Target, a type II toxin-antitoxin system HicA family toxin: MGQRLPPVKWKELVKKLQQFGFSGPFIGGRHPYMVKGNLVLTIPNPHKGDIGIVLLLKILKQARINKDEWLNQ

Starting antibody Fv (each chain numbered sequentially; H: marks heavy, L: light, and target residues have no prefix): VH: QVQLVQSGAEVKKPGASVKLSCKASGFTFSDADFSWVRQAPGQGLEWMGEIIVLFDTANYAQKFQGRVTITADTSTSTAYMELSSLRSEDTAVYYCAREERILVNPRRGEAVYLMVSWGQGTLVTVSS VL: DIQMTQSPSSLSASVGDKVTITCHASQGVSSYLAWYQQKPGKAPKPLIYAASRLQSGVPSRFSGGGSGADYTLTISSLQPEDFATYYCQQLYSDPVTFGQGTKVEIK

Predicted starting complex, target first:
């Protein structure tokens, strides 16, 4: 059902993205990134706080991850 | 087709501010990062800063810290750069550039940055 | 900040000549290095990324090499359309920095 996305820490985001088949994080050059096939996802580490709900939804869209699958794992 | 169309030339007096725009088309705006690079007459290229659009996070070269603000408006697919406290030394052509991370080893997921697409440039002249 | 120094600052060469431009970084940049061509009144155009990879649509007479702190751009047989200024750029760490440029003039 339409569960709300909770905010996540950067490390948690990375760990769950790995569960969805992303490789990384890669620390090559300027900003951290992760890769799945031809998809490259830049994920700068915020210095403060969580990755908020609005940003997380945008990340999931860019990563082509369904919101419900993300919540249910 | 990727396009970056910048706002027109500006003439400013010392102490004023200028805000330049860079309208993007031909790609998903929030997937991209944008840099601003300037070039004084007869001089080389100087990076001013960037915005990571997805994260709404701007990073600035220390030289411009406190005078430059880089923003993006996803509803209009437009990146902006504002430079305050203008001086004659700020007379330059200002470019926006779309950064892309390019896979160099797909098997290992290795990627590098490149400024793949550039706007046409905007001349800002600062004179008294 | 990583300082990028190009040599030479300018050169004159004839059509058909081999041209080599060098780029020295004040510290190693691990091949996070690009080369750009800029013609008068135009925006820079990418030529080389990752030190040695040719950007799409760039003629094969352009090549890049080097590692660590020292890199080269080579034009194997200079053509009239190669009259331009060339810049190296490190993308290893912020702030992103460019070399001062090398102006190539055709005799």

All structures and binding changes came from a computational model assessing predicted interfaces, and none was measured.

## Mutant 1: L:Asp94

With L:aspartate 94 to glutamate applied, binding was expected to persist about unchanged. The longer acid kept the salt bridge to target Arg30, packed against it and added a hydrogen bond to His31. These extra contacts brought no clear benefit, and the starting design remained the parent sequence.

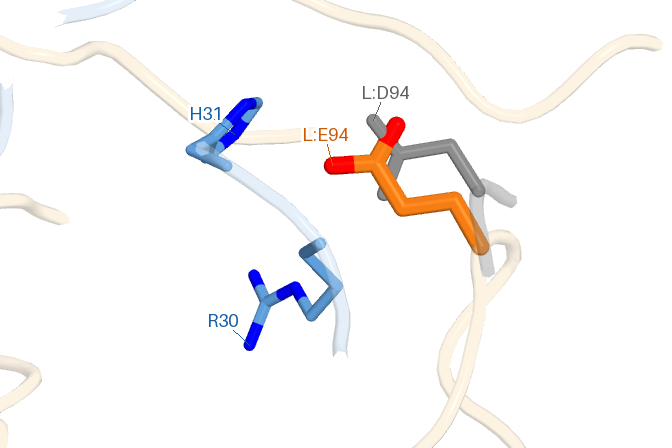
L:aspartate 94 to glutamate beside Arg30 and His31, with the old side chain gray, the new one orange and target residues blue. The close-ups each come from a single predicted structure, whose polar contacts are dashed; the text counts only contacts that most of the models share.

## Mutant 2: H:Leu54 and L:Tyr92

There was reason to expect that H:leucine 54 to isoleucine with L:tyrosine 92 to proline made binding weaker. H:Leu54 had rested against the target helix at Lys58 and Ile59, while L:Tyr92 only grazed Gly29 and Arg30. The mutant could not be placed reliably and was dropped. Isoleucine's branching may have fitted the helix poorly, or proline may have distorted CDR-L3.

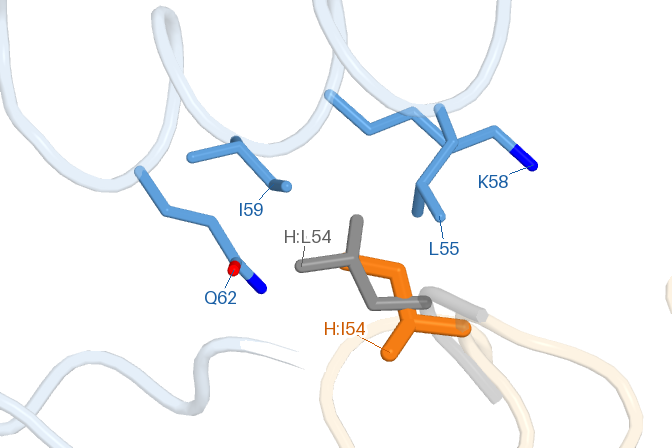
H:leucine 54 to isoleucine near target Leu55, Lys58, Ile59 and Gln62.

## Mutant 3: H:Asp31 and L:Tyr92

H:aspartate 31 to phenylalanine with L:tyrosine 92 to leucine was a predicted gain for binding. H:Phe31 traded a hydrogen bond to Gln62 for packing against Lys61 and Gln62, whose methylene groups can support an aromatic ring. L:Leu92, like the tyrosine, only skimmed Gly29 and Arg30. The contacts pointed toward H:Phe31, but neither substitution was tested alone. Both entered the parent sequence.

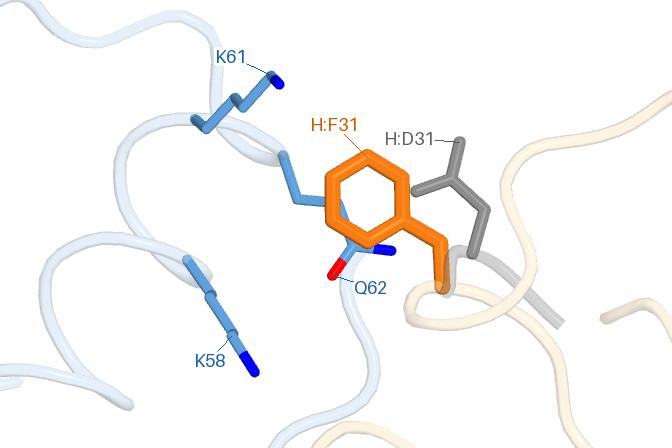
H:aspartate 31 to phenylalanine near target Lys58, Lys61 and Gln62.

## Mutant 4: H:Phe55 and H:Pro106

When H:phenylalanine 55 to glutamine and H:proline 106 to lysine were applied, modelled binding strengthened. The phenylalanine had lain against Ile43, Pro44, Leu55 and Ile59. Glutamine kept the Pro44 contact and hydrogen-bonded to the Ile43 backbone, which a phenyl ring cannot do. H:Lys106 reached Gly37, whereas proline had made no lasting contact. Elsewhere, H:Ala111 gained Val40 and H:Ile52 lost Pro44. The new hydrogen bond or the wider reach of CDR-H3 may have helped, and both substitutions were kept.

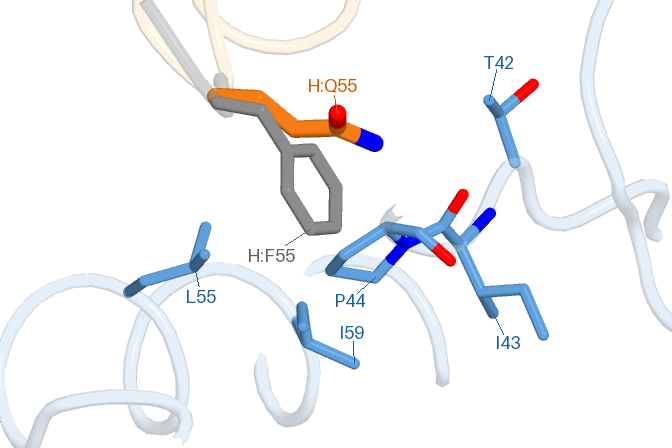
H:phenylalanine 55 to glutamine near target Ile43, Pro44, Leu55 and Ile59.

## Mutant 5: H:Glu50 and H:Glu99

H:glutamate 50 to valine with H:glutamate 99 to threonine was expected to make binding far weaker. Both acids had formed salt bridges with Arg30, and H:Glu50 had also hydrogen-bonded to and packed against His31. No dependable complex emerged, plausibly because the arginine had lost two of its three countercharges. The parent sequence stood.

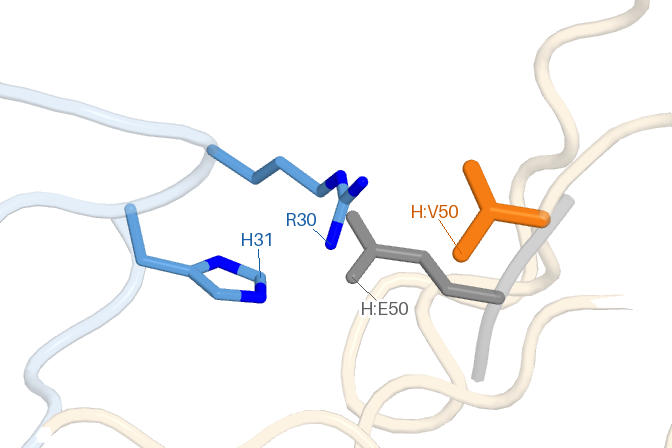
H:glutamate 50 to valine beside target Arg30 and His31.

## Mutant 6: H:Glu50 and H:Arg101

H:glutamate 50 to serine with H:arginine 101 to tyrosine was a large computed loss for binding. H:Arg101 had hydrogen-bonded to Thr42 and the His31 backbone while lying against Tyr33 and Val40. Tyrosine probably could not reproduce that network, and serine removed a charge facing Arg30. The mutant's position on the target was uncertain, and neither substitution was kept.

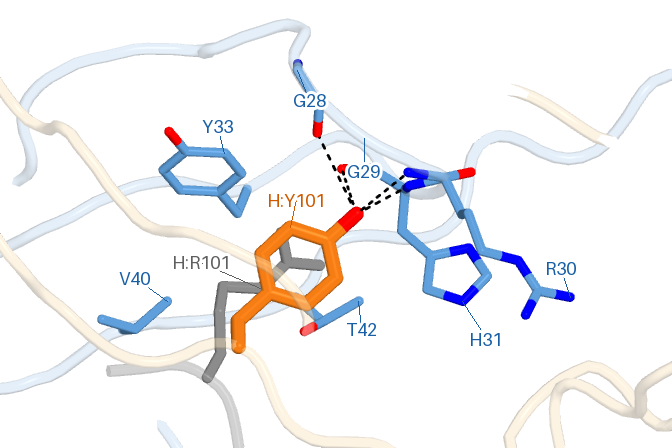
H:arginine 101 to tyrosine near target His31, Tyr33, Val40 and Thr42.

## Mutant 7: H:Leu54 and H:Arg101

With H:leucine 54 to tyrosine and H:arginine 101 to valine applied, binding was predicted to weaken sharply. No trustworthy bound arrangement was found. Valine could not supply the arginine's side-chain hydrogen bonds, and tyrosine may have crowded Lys58 and Ile59. The two effects could not be separated, and the pair was discarded.

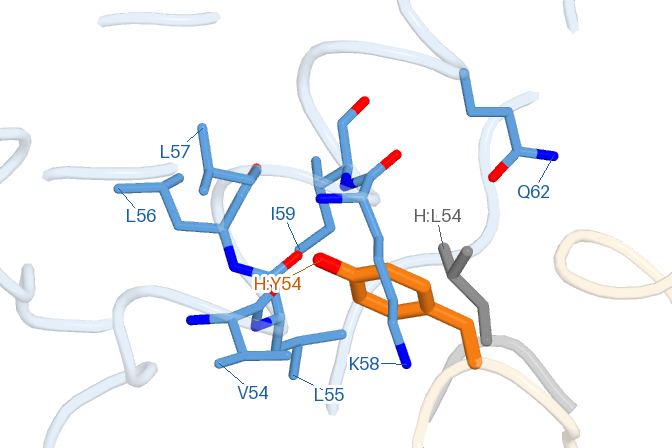
H:leucine 54 to tyrosine, overlaid on the parent's pose, near target Leu55, Lys58, Ile59 and Gln62.

## Mutant 8: H:Glu99

There was reason to expect that H:glutamate 99 to tyrosine made binding much weaker. It replaced a salt-bridge partner of Arg30 with a bulky neutral ring, and the complex could no longer be modelled with confidence. This single substitution showed that the position mattered in its own right, presumably through charge, fit or both. The glutamate stayed.

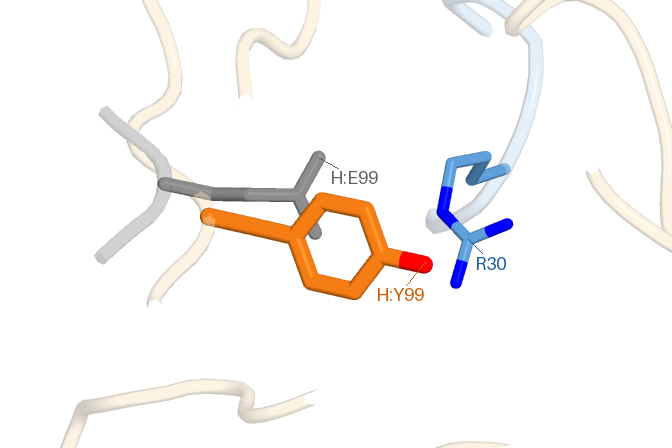
H:glutamate 99 to tyrosine beside target Arg30.

## Mutant 9: H:Phe31 and H:Gln55

H:phenylalanine 31 to tyrosine with H:glutamine 55 to leucine was a large predicted loss for binding. H:Tyr31 kept Gln62 but left Lys61 for Lys58, packing there and hydrogen-bonding to its backbone. H:Leu55 retained Pro44 but lost the bond to the Ile43 backbone. Meanwhile, H:Leu54 shifted from Ile59 to target Leu55, and H:Leu103 gained contact with Asn38. The missing glutamine bond or the rearranged helix packing may have been responsible. The parent sequence was retained.

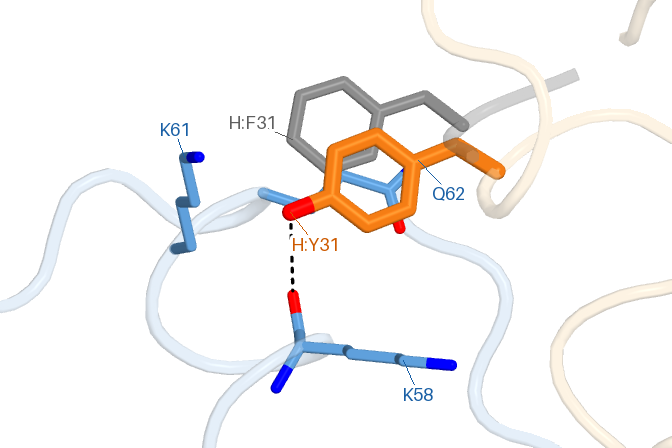
H:phenylalanine 31 to tyrosine near target Lys58, Lys61 and Gln62.

## Mutant 10: H:Ser35

When H:serine 35 to tyrosine was applied, computed binding weakened greatly. Serine had scarcely reached Arg30, whereas tyrosine packed against it and formed a hydrogen bond. H:Gln55 also gained target Leu55. However, the bond to the His31 backbone passed from H:Arg101 to H:Tyr113, H:Lys106 lost Gly37, and H:Ala111 lost Val40. The large ring seemed to win its contacts by displacing CDR-H3 from its place on the target, and it was not kept.

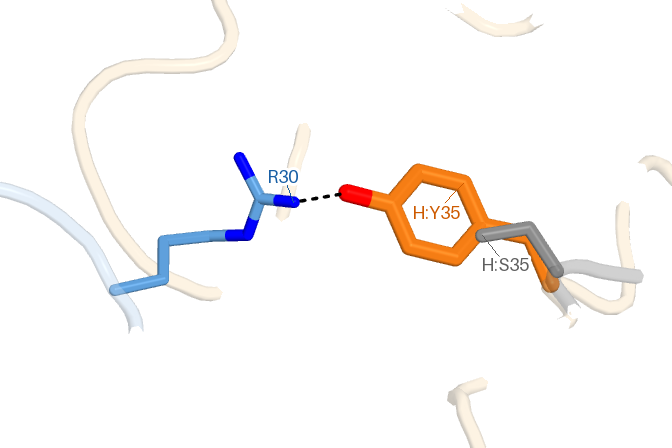
H:serine 35 to tyrosine beside target Arg30.

## Mutant 11: H:Glu110

H:glutamate 110 to leucine was expected to make binding stronger. Both side chains only brushed Tyr33, so the contacts did not explain the gain. Leucine may have favored the local loop shape, since its neighbors H:Gly109 and H:Ala111 both hydrogen-bonded to Tyr33 through their backbones. It joined the parent sequence.

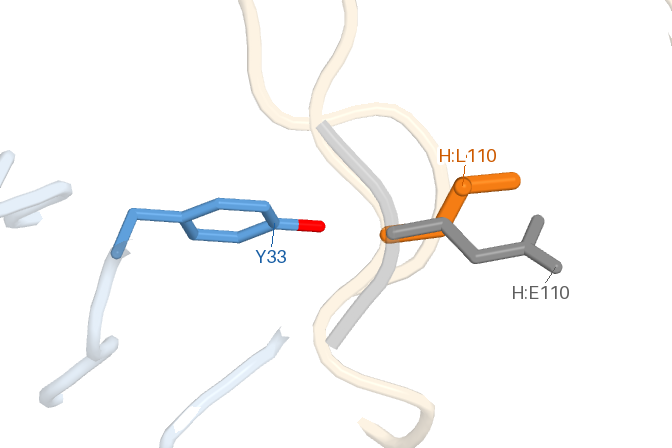
H:glutamate 110 to leucine beside target Tyr33.

## Mutant 12: L:Leu91

L:leucine 91 to serine was roughly binding-neutral in the prediction. Leucine had made glancing contact with Arg30, and serine did the same with Gly29 and Arg30. Neither appeared to contribute much, and the leucine stayed.

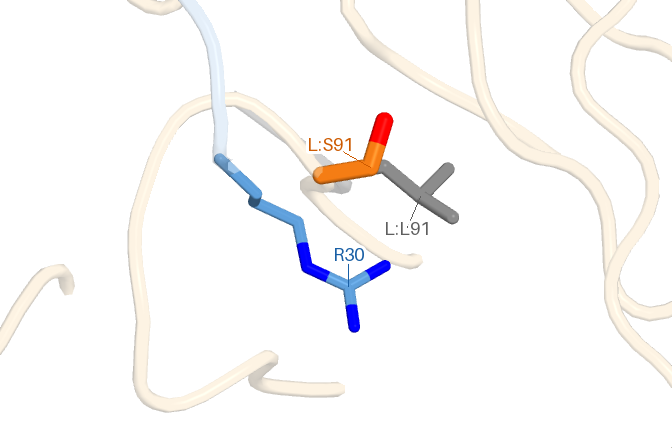
L:leucine 91 to serine beside target Arg30.

## Mutant 13: H:Ser30

With H:serine 30 to alanine applied, binding was expected to remain about the same. Neither residue touched the target consistently, so removing the hydroxyl probably cost the interface little. The parent sequence was unchanged.

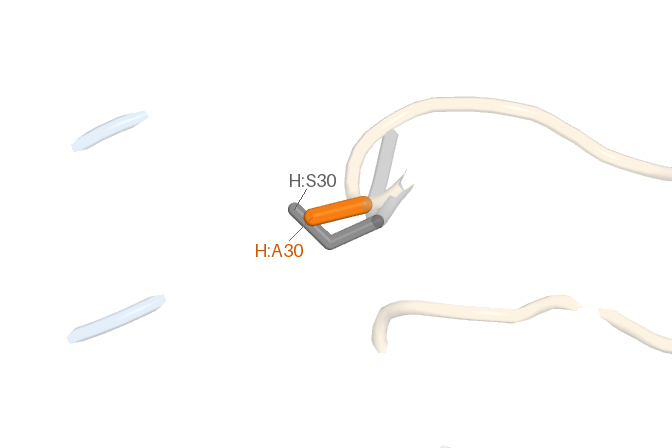
H:serine 30 to alanine, with no target residue close enough to be drawn.

## Mutant 14: H:Phe31 and L:Asp94

There was reason to expect that H:phenylalanine 31 to histidine with L:aspartate 94 to arginine made binding far weaker. The mutant had no reliable placement and was dropped. Arginine put a positive charge where aspartate had paired with Arg30, making repulsion a likely cause. The more polar histidine may also have packed less well against Lys61 and Gln62.

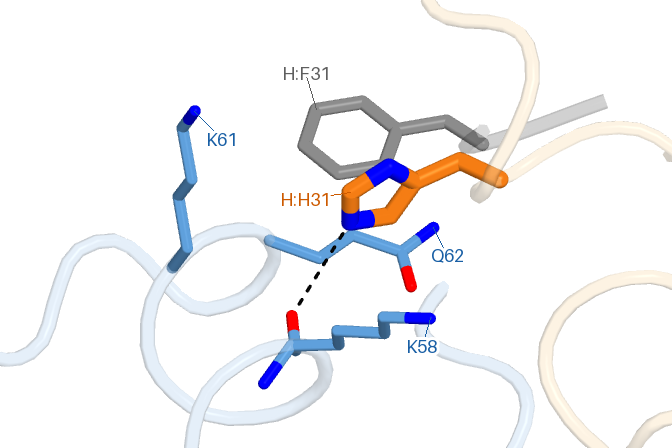
H:phenylalanine 31 to histidine near target Lys58, Lys61 and Gln62.

## Mutant 15: H:Asn59 and H:Leu103

H:asparagine 59 to glutamine with H:leucine 103 to asparagine was a large modelled loss for binding. H:Leu103 had covered Val35, Asn38 and Val40, while H:Asn59 sat at the fringe of His31. The bound geometry was left unresolved. A polar amide probably suited the two valines poorly, although an effect of H:Gln59 could not be excluded. Neither substitution was carried forward.

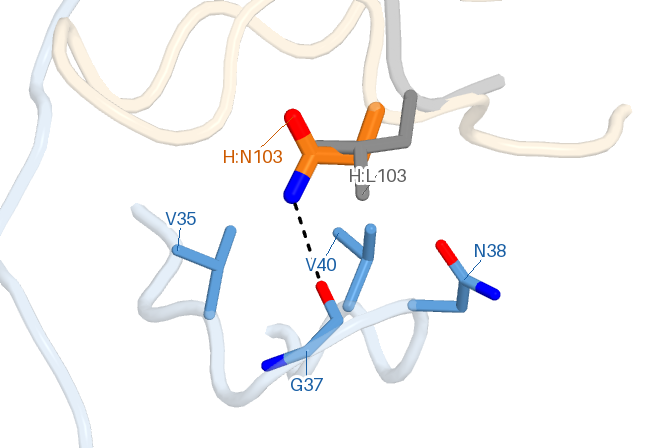
H:leucine 103 to asparagine near target Val35, Gly37, Asn38 and Val40.

## Final design and target preferences

The best design was mutant 11, which carried H:Phe31, H:Gln55, H:Lys106, H:Leu110 and L:Leu92. It was predicted to bind far better than the start, with moderate confidence in its interface.

Final sequence: VH: QVQLVQSGAEVKKPGASVKLSCKASGFTFSFADFSWVRQAPGQGLEWMGEIIVLQDTANYAQKFQGRVTITADTSTSTAYMELSSLRSEDTAVYYCAREERILVNKRRGLAVYLMVSWGQGTLVTVSS VL: DIQMTQSPSSLSASVGDKVTITCHASQGVSSYLAWYQQKPGKAPKPLIYAASRLQSGVPSRFSGGGSGADYTLTISSLQPEDFATYYCQQLLSDPVTFGQGTKVEIK

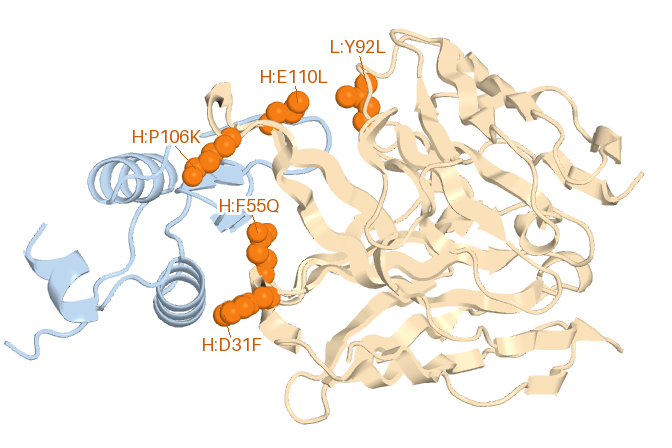
The whole final complex, with the target pale blue, the binder pale orange and side chains that differ from the start as orange spheres.

The predictions favored a set of acids around target Arg30, supplied by H:Glu50, H:Glu99 and L:Asp94, with glutamate also tolerated at the last. Along the target strands, they favored H:Arg101 for its bonds to Thr42 and nearby His31, a hydrophobic H:Leu103 over Val35 and Val40, and leucine over glutamate at H:110. On the helix, the best design used nonpolar packing from H:Phe31 and H:Leu54, while the amide of H:Gln55 met the backbone of loop residue Ile43 and H:Lys106 reached Gly37. Many of these preferences were inferred from paired substitutions.

The predictions disfavored removing or reversing the negative charges around Arg30, putting a bulky ring at H:35 or H:99, and the pairs that replaced H:Leu54, H:Arg101 or H:Leu103. Additional local contacts were no assurance of better predicted binding, especially when they disturbed those already made by CDR-H3.